Client: The target is a glutaredoxin domain-containing protein: MKKVTIYSTPTCGYCKIAKQFFKDKGIDFTEIDVTTDLAGRQALEQKIGRITGVPVITIDEEAVVGFDQAHIAKMLGI

The starting antibody Fv, numbered sequentially along each chain, is: VH: QVQLVQSGAEVKKPGASVKVSCKAFGYDFLDYWMHWVRQAPGQGLEWVGWIDPYSGNTRYAQKFQGRVTMTRDTSISTAYMELSRLRSDDTAVYYCARMNLWDTYALDSWGQGTMVTVSS VL: DIQMTQSPSSVSASVGDRVTIACQASQYIYNAVNWYQQRPGKAPQLLIYAASTLQSGVPSRFSGSGSGTDFTLTINSLQPEDFATYYCQQHLNYTLTFGGGTKLEIK

Predicted starting complex, target first:
Amino acid sequence: MKKVTIYSTPTCGYCKIAKQFFKDKGIDFTEIDVTTDLAGRQALEQKIGRITGVPVITIDEEAVVGFDQAHIAKMLGI
Amino acid sequence: QVQLVQSGAEVKKPGASVKVSCKAFGYDFLDYWMHWVRQAPGQGLEWVGWIDPYSGNTRYAQKFQGRVTMTRDTSISTAYMELSRLRSDDTAVYYCARMNLWDTYALDSWGQGTMVTVSS
Amino acid sequence: DIQMTQSPSSVSASVGDRVTIACQASQYIYNAVNWYQQRPGKAPQLLIYAASTLQSGVPSRFSGSGSGTDFTLTINSLQPEDFATYYCQQHLNYTLTFGGGTKLEIK
Repeated sequence: MKKVTIYSTPTCGYCKIAKQFFKDKGIDFTEIDVTTDLAGRQALEQKIGRITGVPVITIDEEAVVGFDQAHIAKMLGI
Repeated sequence: QVQLVQSGAEVKKPGASVKVSCKAFGYDFLDYWMHWVRQAPGQGLEWVGWIDPYSGNTRYAQKFQGRVTMTRDTSISTAYMELSRLRSDDTAVYYCARMNLWDTYALDSWGQGTMVTVSS
Repeated sequence: DIQMTQSPSSVSASVGDRVTIACQASQYIYNAVNWYQQRPGKAPQLLIYAASTLQSGVPSRFSGSGSGTDFTLTINSLQPEDFATYYCQQHLNYTLTFGGGTKLEIK
């Protein structure tokens, strides 16, 4: 029920880890490539300011910079 | 050229505090988290914590919670680590190291280290 | 807290030898492992990230492998400059843990 979005780049290895974690747990997610999706990038910048790394994971209204697996699992109740 | 230049060696008595600086050159200071890692003489590497220079957010290893404070001054591209209530087993070389959050997630550049000696 | 158990603690080898260093994580960490080299009196230097990817400028005689909990660093055809201490390091959950180190000494 919670909306999960992963902001990523094609070269981001940790983004691959995050996506694999969500797949393993059966969590649906949307992926936005910040190098090609300018509207998506701008929306994220409005939420968090400067993007200083990827992935950035949003769960509903909350943003997590990086893949803090334990924190994200807690936010999702898994 | 990326370079991290740390403040000079410190000698402290037990119970005192120390503040080590790390000045960044050759890259945008706001784009990399700064980690601090220490190494006691003849021992391995021990992570102390990190600061995100853009947000000022920090995370500390459990062992150092309550005794360490990491700060930065973005106007001079400098990170700081302050360790309080020093004891003899805090004697170590303290390194700053930057982390690339875009692809490597690794400490890809290190300062030269700052020796902190705690003795009575 | 994720522990990294590194073995052996030391190894003695000759120039030209092949050396393998192991690192085991206390829980599943995908490929969130980096390897560092530290020469005596110097700061550590990054060798390998994401378990198997060489950092720019690192000689191809270094390689890394593994996933999940078991990781290895391999040095093919040791050179004199490779005699150093090596550390594995995990970064899952943005809390870092180093292995205990492996001192590689010249025989």

Consultant: All the structures and binding effects discussed here come from computational prediction, not from laboratory measurement.

Client: The first mutant is H:S55R+H:W102L+L:H91T, with H: and L: marking the binder's heavy and light chains and target residues left unprefixed. H:S55 has no stable contact, H:W102 lies against T9 and I51 through V54 and hydrogen-bonds to the T52 backbone, and L:H91 meets Y14 through packing and a backbone hydrogen bond. Can this combination be regarded as beneficial?

Consultant: Yes, it is predicted to be highly beneficial, and it becomes the running best. H:R55 hydrogen-bonds to T52 and the backbones of I48 and R50. H:L102 covers just T52 and G53, and L:T91 still rests against Y14. Nearby, H:Y105 gains a hydrogen bond to the F67 backbone, L:A32 meets Y14, and L:L92 shifts from Y14 to F67. Arginine's reach into the target loop plausibly helps, but this mutant alone cannot apportion the credit.

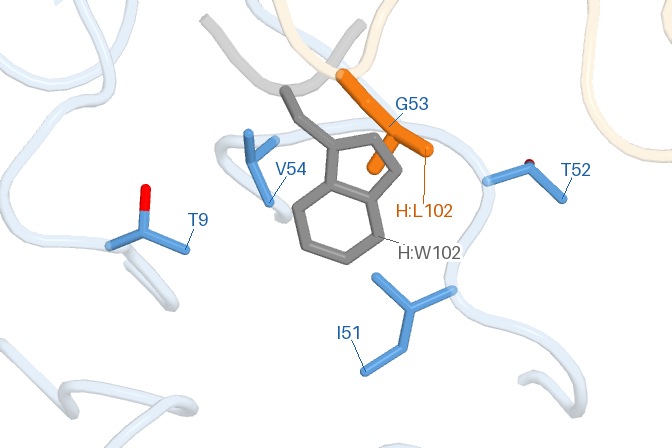
H:W102L beside target T9 and I51 through V54, with the old side chain gray, the new one orange and target residues blue. Throughout, dashed lines are the polar contacts of just the one model drawn; a bond that most other predictions lack is treated as absent in the text.

Client: In that running best, H:L101 makes a backbone-to-backbone hydrogen bond with V54. Would you estimate that H:L101V improves, impairs or maintains binding?

Consultant: It likely impairs binding severely. Valine sits against T52 and G53 without the V54 bond, and H:Y105 loses its own bond to the V54 backbone. Valine branches right next to the main chain, which may disturb the way this loop lines up with the target.

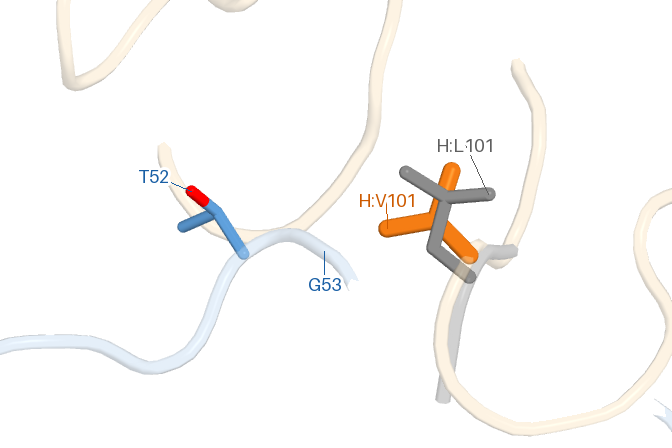
H:L101V near target T52 and G53, with the old binder superimposed on the new pose.

Client: H:L102 touches T52 and G53, and L:T91 touches Y14. L:Y94 lies along G66, F67 and D68, hydrogen-bonding to F67 and D68. Does H:L102Y+L:T91N+L:Y94P sacrifice binding strength?

Consultant: Yes, predicted strength is sacrificed. H:Y102 adds a hydrogen bond to the I51 backbone and L:N91 hydrogen-bonds to Y14, but L:P94 keeps only its packing against D68. Proline has neither an aromatic face nor a backbone NH to donate, which could explain the decline, though the other substitutions may contribute.

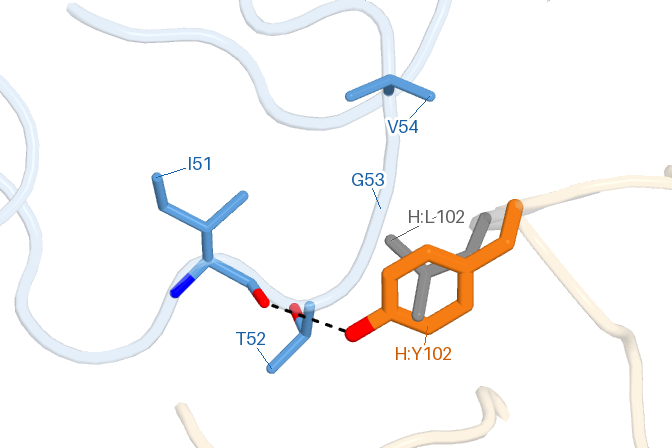
H:L102Y beside target I51, T52, G53 and V54.

Client: H:R55 bonds to I48, R50 and T52, L:L92 contacts F67 and Q69, and L:Y94 spans G66 to D68. If we introduce H:R55N+L:L92I+L:Y94P, should we expect the binder to improve?

Consultant: No, expect a decline. L:I92 preserves leucine's contacts, including the backbone bond with Q69. However, H:N55 has no lasting contact, and proline again touches only D68. The losses at those two positions are the likelier causes.

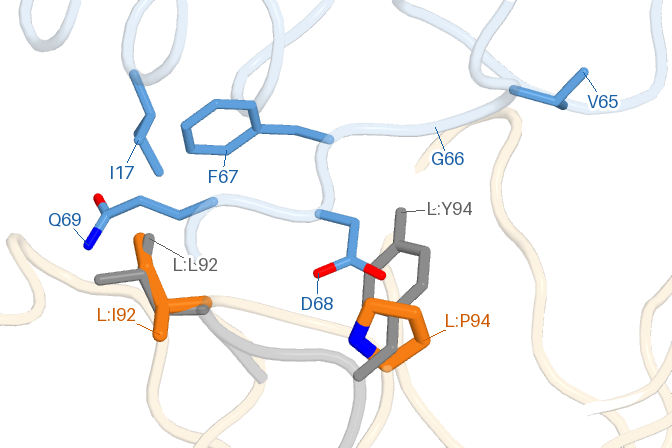
L:L92I+L:Y94P with target I17 and V65 through Q69.

Client: H:W33 only grazes V65. Suppose H:W33E is introduced. What happens to binding?

Consultant: Probably little change at all in the prediction, so the running best stays. Glutamate finds no consistent partner on the target. The tryptophan seems to contribute little here, since even a charged replacement is tolerated.

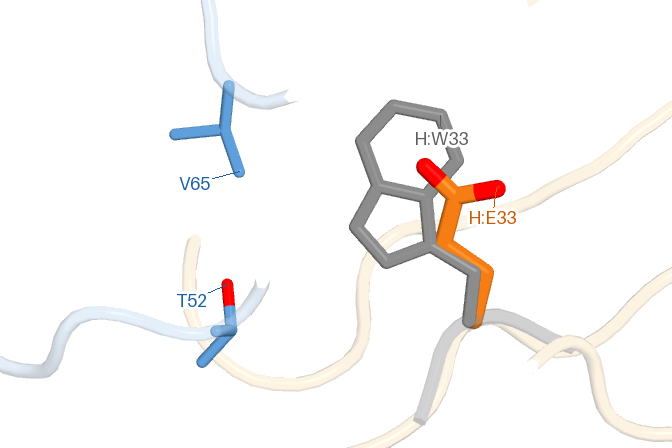
H:W33E near target T52 and V65.

Client: Next is H:W33N+H:R55L+L:A32L. H:W33 brushes V65, H:R55 bonds to the loop from I48 to T52, and L:A32 sits against Y14. Does this strengthen or weaken the complex?

Consultant: It greatly weakens the modelled complex. None of the new residues holds a contact, while L:Y30 loses Q20 and L:L92 loses F67. A leucine side chain cannot supply arginine's hydrogen bonds, and it may be too bulky for alanine's place beside Y14. These effects cannot be separated here.

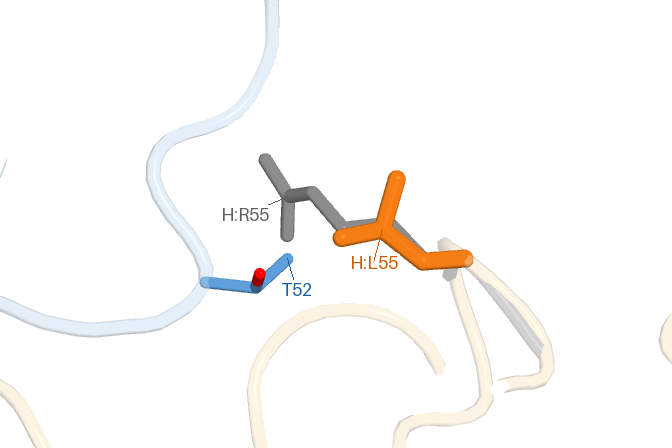
H:R55L near target T52, with the old binder superimposed on the new pose.

Client: L:Y30 rests on I17 and Q20 in a target helix. Can L:Y30L be regarded as beneficial for engaging the target?

Consultant: No, it is predicted to be strongly detrimental. Leucine contacts G13, K16 and I17, leaving Q20. Elsewhere, H:Y105 and L:L92 lose their hold on F67, and L:T91 loses Y14. The longer aromatic side chain may seat the light chain on the helix in a way that supports those other contacts.

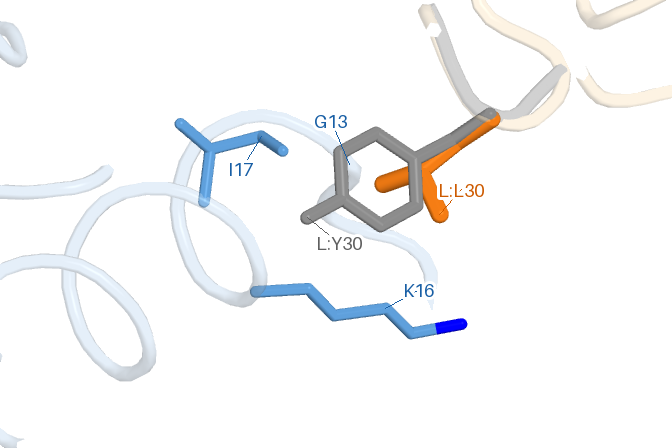
L:Y30L with target G13, K16 and I17, the old binder overlaid on the new pose.

Client: H:D28 forms a salt bridge with R50, and H:L30 leans on the same residue. H:Y54 covers G49 and R50 and bonds to the R50 backbone. What is your estimate for H:D28G+H:L30V+H:Y54R: improved, impaired or maintained binding?

Consultant: Likely impaired, and badly. The prediction cannot place this binder reliably, so there are no new contacts to interpret. Removing an acid and adding a positive charge near the target's R50 could be unfavorable, but that is an inference from chemistry alone.

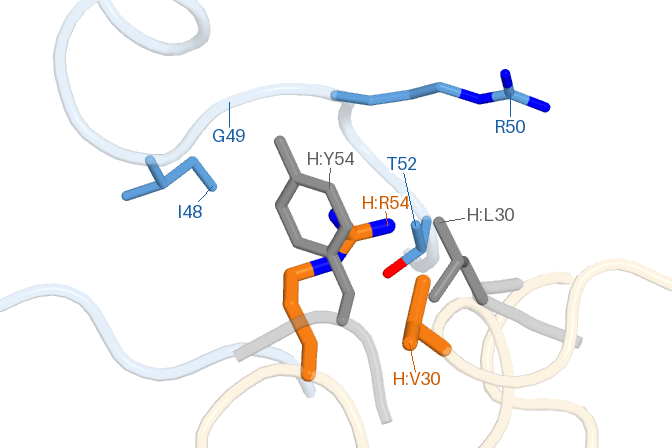
H:Y54R+H:L30V with target I48, G49, R50 and T52.

Client: H:D28 pairs with R50, H:R55 bonds to the surrounding loop, and L:N93 touches A70 and bonds to its backbone. Does H:D28S+H:R55W+L:N93I give up binding strength?

Consultant: Yes, a great deal of predicted strength is lost. Again no trustworthy arrangement emerges, so contacts cannot explain the result. Each substitution replaces a side chain that makes a polar interaction, and any of them might be responsible.

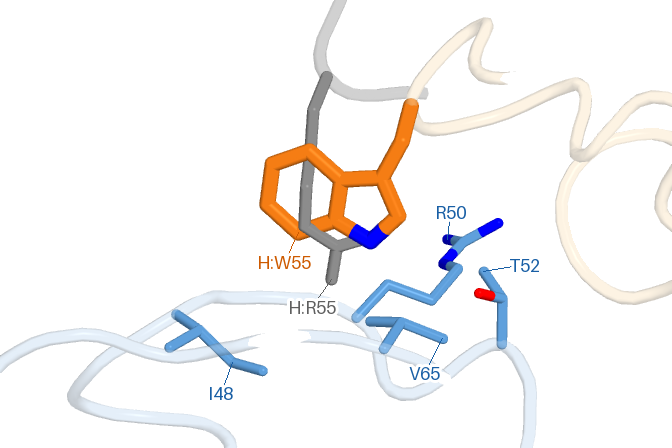
H:R55W with target I48, R50, T52 and V65.

Client: L:T91 lies against Y14. If we restore the starting residue with L:T91H, should we expect improvement?

Consultant: No, expect a steep decline. Histidine touches Y14 and regains the backbone hydrogen bond to it. However, L:A32 loses Y14, L:L92 moves from F67 back to Y14, and H:Y105 loses its bond to F67. The smaller threonine probably helps by leaving its neighbors room to settle.

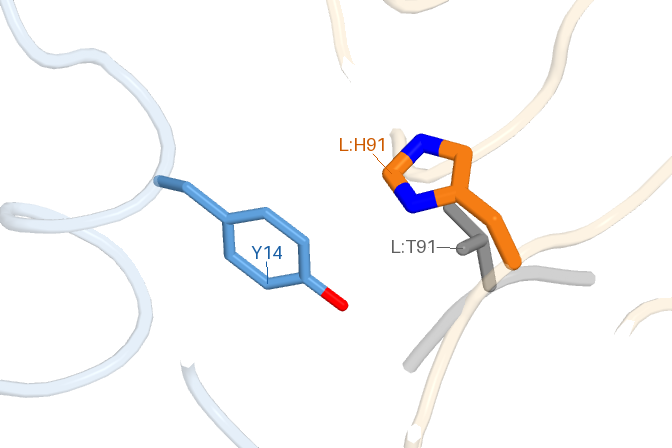
L:T91H beside target Y14.

Client: H:R55 hydrogen-bonds to T52 and the I48 and R50 backbones. Suppose H:R55N is introduced by itself. What happens to binding?

Consultant: It is predicted to weaken sharply. Asparagine makes no persistent contact and is presumably too short to reach the loop, which points to a real role for arginine in the model. The earlier mutant combining it with L:L92I+L:Y94P declines less, a difference the contacts do not explain.

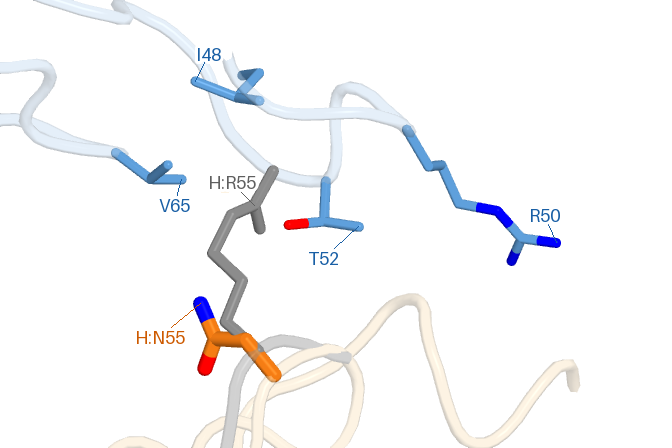
H:R55N with target I48, R50, T52 and V65.

Client: H:L102 covers T52 and G53. Does returning to tryptophan with H:L102W strengthen or weaken the complex?

Consultant: It weakens the computed complex, even though tryptophan also reaches T9, I51 and V54 and bonds to the T52 backbone. The light chain gains some contacts but loses the backbone bonds from L:L92 to Q69 and from L:Y94 to D68. The large ring may improve its local fit at the expense of the fit across the interface.

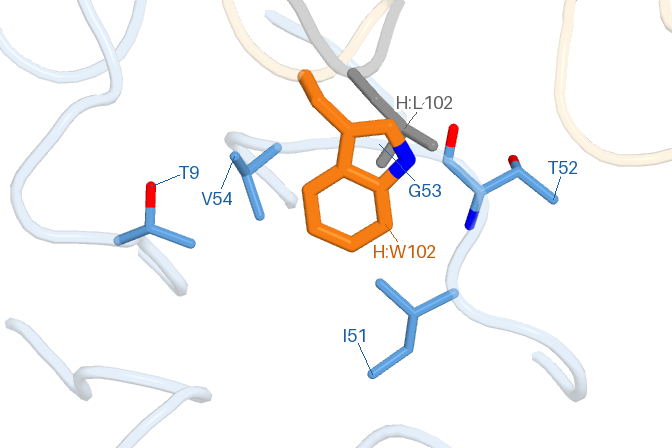
H:L102W with target T9, I51, T52, G53 and V54.

Client: H:R55 holds the loop around R50, L:T91 touches Y14, and L:Y94 runs along G66 to D68. Can H:R55K+L:T91H+L:Y94R be considered beneficial?

Consultant: No, it is predicted to be very detrimental. Lysine touches I48 and bonds to its backbone but misses R50 and T52. L:R94 bonds to the V65 backbone and touches D68, giving up G66 and F67. L:H91 again bonds to Y14 through its backbone. Since that histidine is costly by itself, the share of the other substitutions is uncertain.

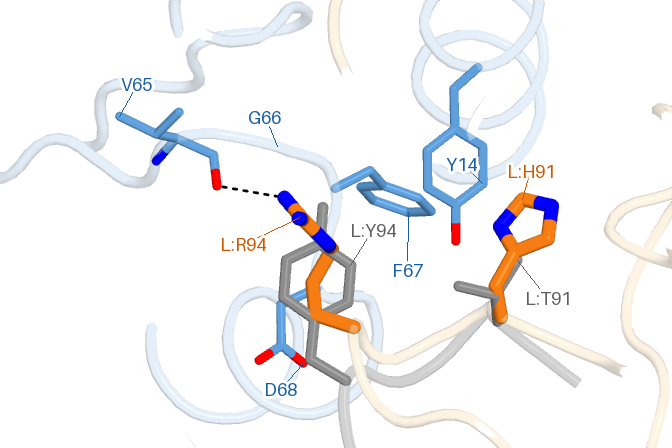
L:Y94R+L:T91H with target Y14 and V65 through D68.

Client: L:Y94 lies on G66, F67 and D68, with hydrogen bonds to the F67 backbone and from its own backbone to D68. Do you estimate that L:Y94F improves, impairs or maintains binding?

Consultant: It likely improves binding, and this mutant becomes the running best. Phenylalanine keeps the packing and the bond to D68. The bond to F67 goes, as does L:T91's contact with Y14. The ring appears to be what matters, and the hydroxyl's hydrogen bond may not repay the cost of removing it from water.

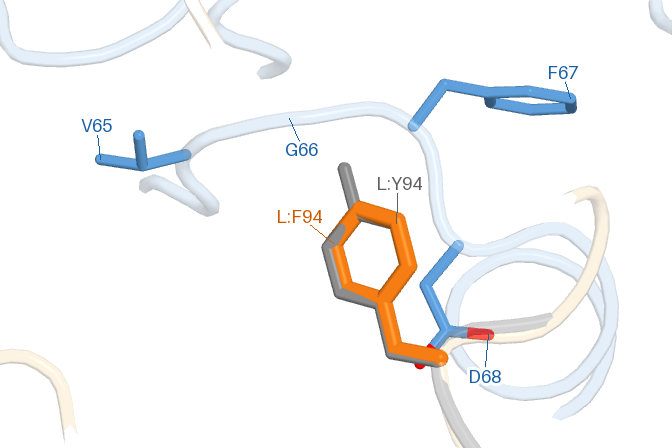
L:Y94F beside target V65, G66, F67 and D68.

Client: In this running best, H:L101 pairs its backbone with V54, H:L102 touches T52, G53 and V54, and L:Q27 just skims Q69. Does H:L101Y+H:L102W+L:Q27H sacrifice binding strength?

Consultant: Yes, predicted strength falls. H:Y101 keeps the V54 bond, H:W102 adds contact with I51, and L:H27 has no regular partner. H:W33 and L:Y30 also gain contacts, yet the design fares worse. H:L102W is a reasonable suspect given its earlier result alone, although it is not isolated here.

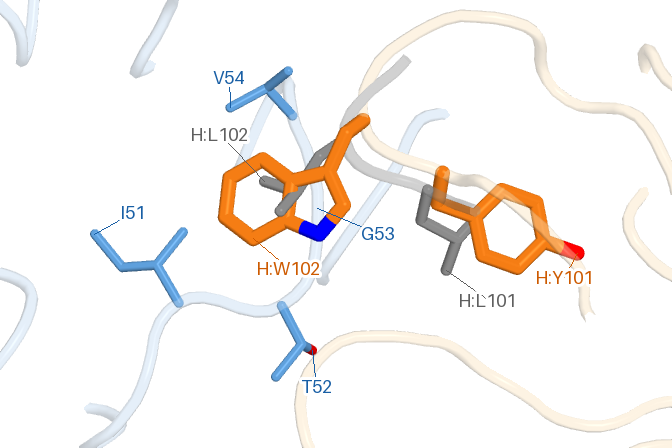
H:L102W+H:L101Y with target I51, T52, G53 and V54.

Client: Which design comes out best overall?

Consultant: The one carrying H:S55R+H:W102L+L:H91T+L:Y94F. It is predicted to bind far better than the start, and its interface is modelled with confidence: VH: QVQLVQSGAEVKKPGASVKVSCKAFGYDFLDYWMHWVRQAPGQGLEWVGWIDPYRGNTRYAQKFQGRVTMTRDTSISTAYMELSRLRSDDTAVYYCARMNLLDTYALDSWGQGTMVTVSS VL: DIQMTQSPSSVSASVGDRVTIACQASQYIYNAVNWYQQRPGKAPQLLIYAASTLQSGVPSRFSGSGSGTDFTLTINSLQPEDFATYYCQQTLNFTLTFGGGTKLEIK

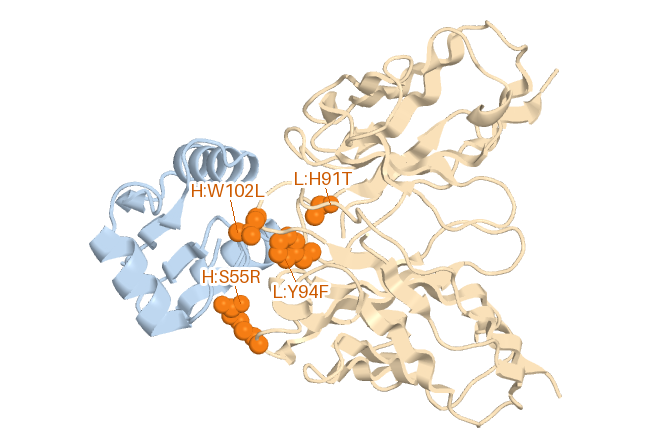
The whole final complex, with the target pale blue, the binder pale orange and side chains that differ from the start as orange spheres.

Client: What does this target want from a binder?

Consultant: At the target loop from I48 to V54, the predictions favor a long hydrogen-bond donor, H:R55, and a moderately sized hydrophobic residue, H:L102, with H:L101 preserving the backbone bond to V54. R50 is met by the acids H:D28 and H:D31 and by packing from H:L30 and H:Y54, while H:R59 pairs with D68, though none of these is tested alone.

On the light chain, they favor aromatic rings: L:Y30 against the helix bearing I17 and Q20, and L:F94 over G66 to D68. Near Y14 they favor the small L:T91 and, less certainly, L:A32, in an arrangement where H:Y105 and L:L92 reach F67.

They argue against asparagine at H:55, valine at H:101, tryptophan at H:102, leucine at L:30 and histidine at L:91. Proline at L:94 and stripping the contacts around R50 also look unfavorable, but only in combinations. Extra local contact is no guarantee of better predicted binding, especially when it displaces backbone hydrogen bonds elsewhere.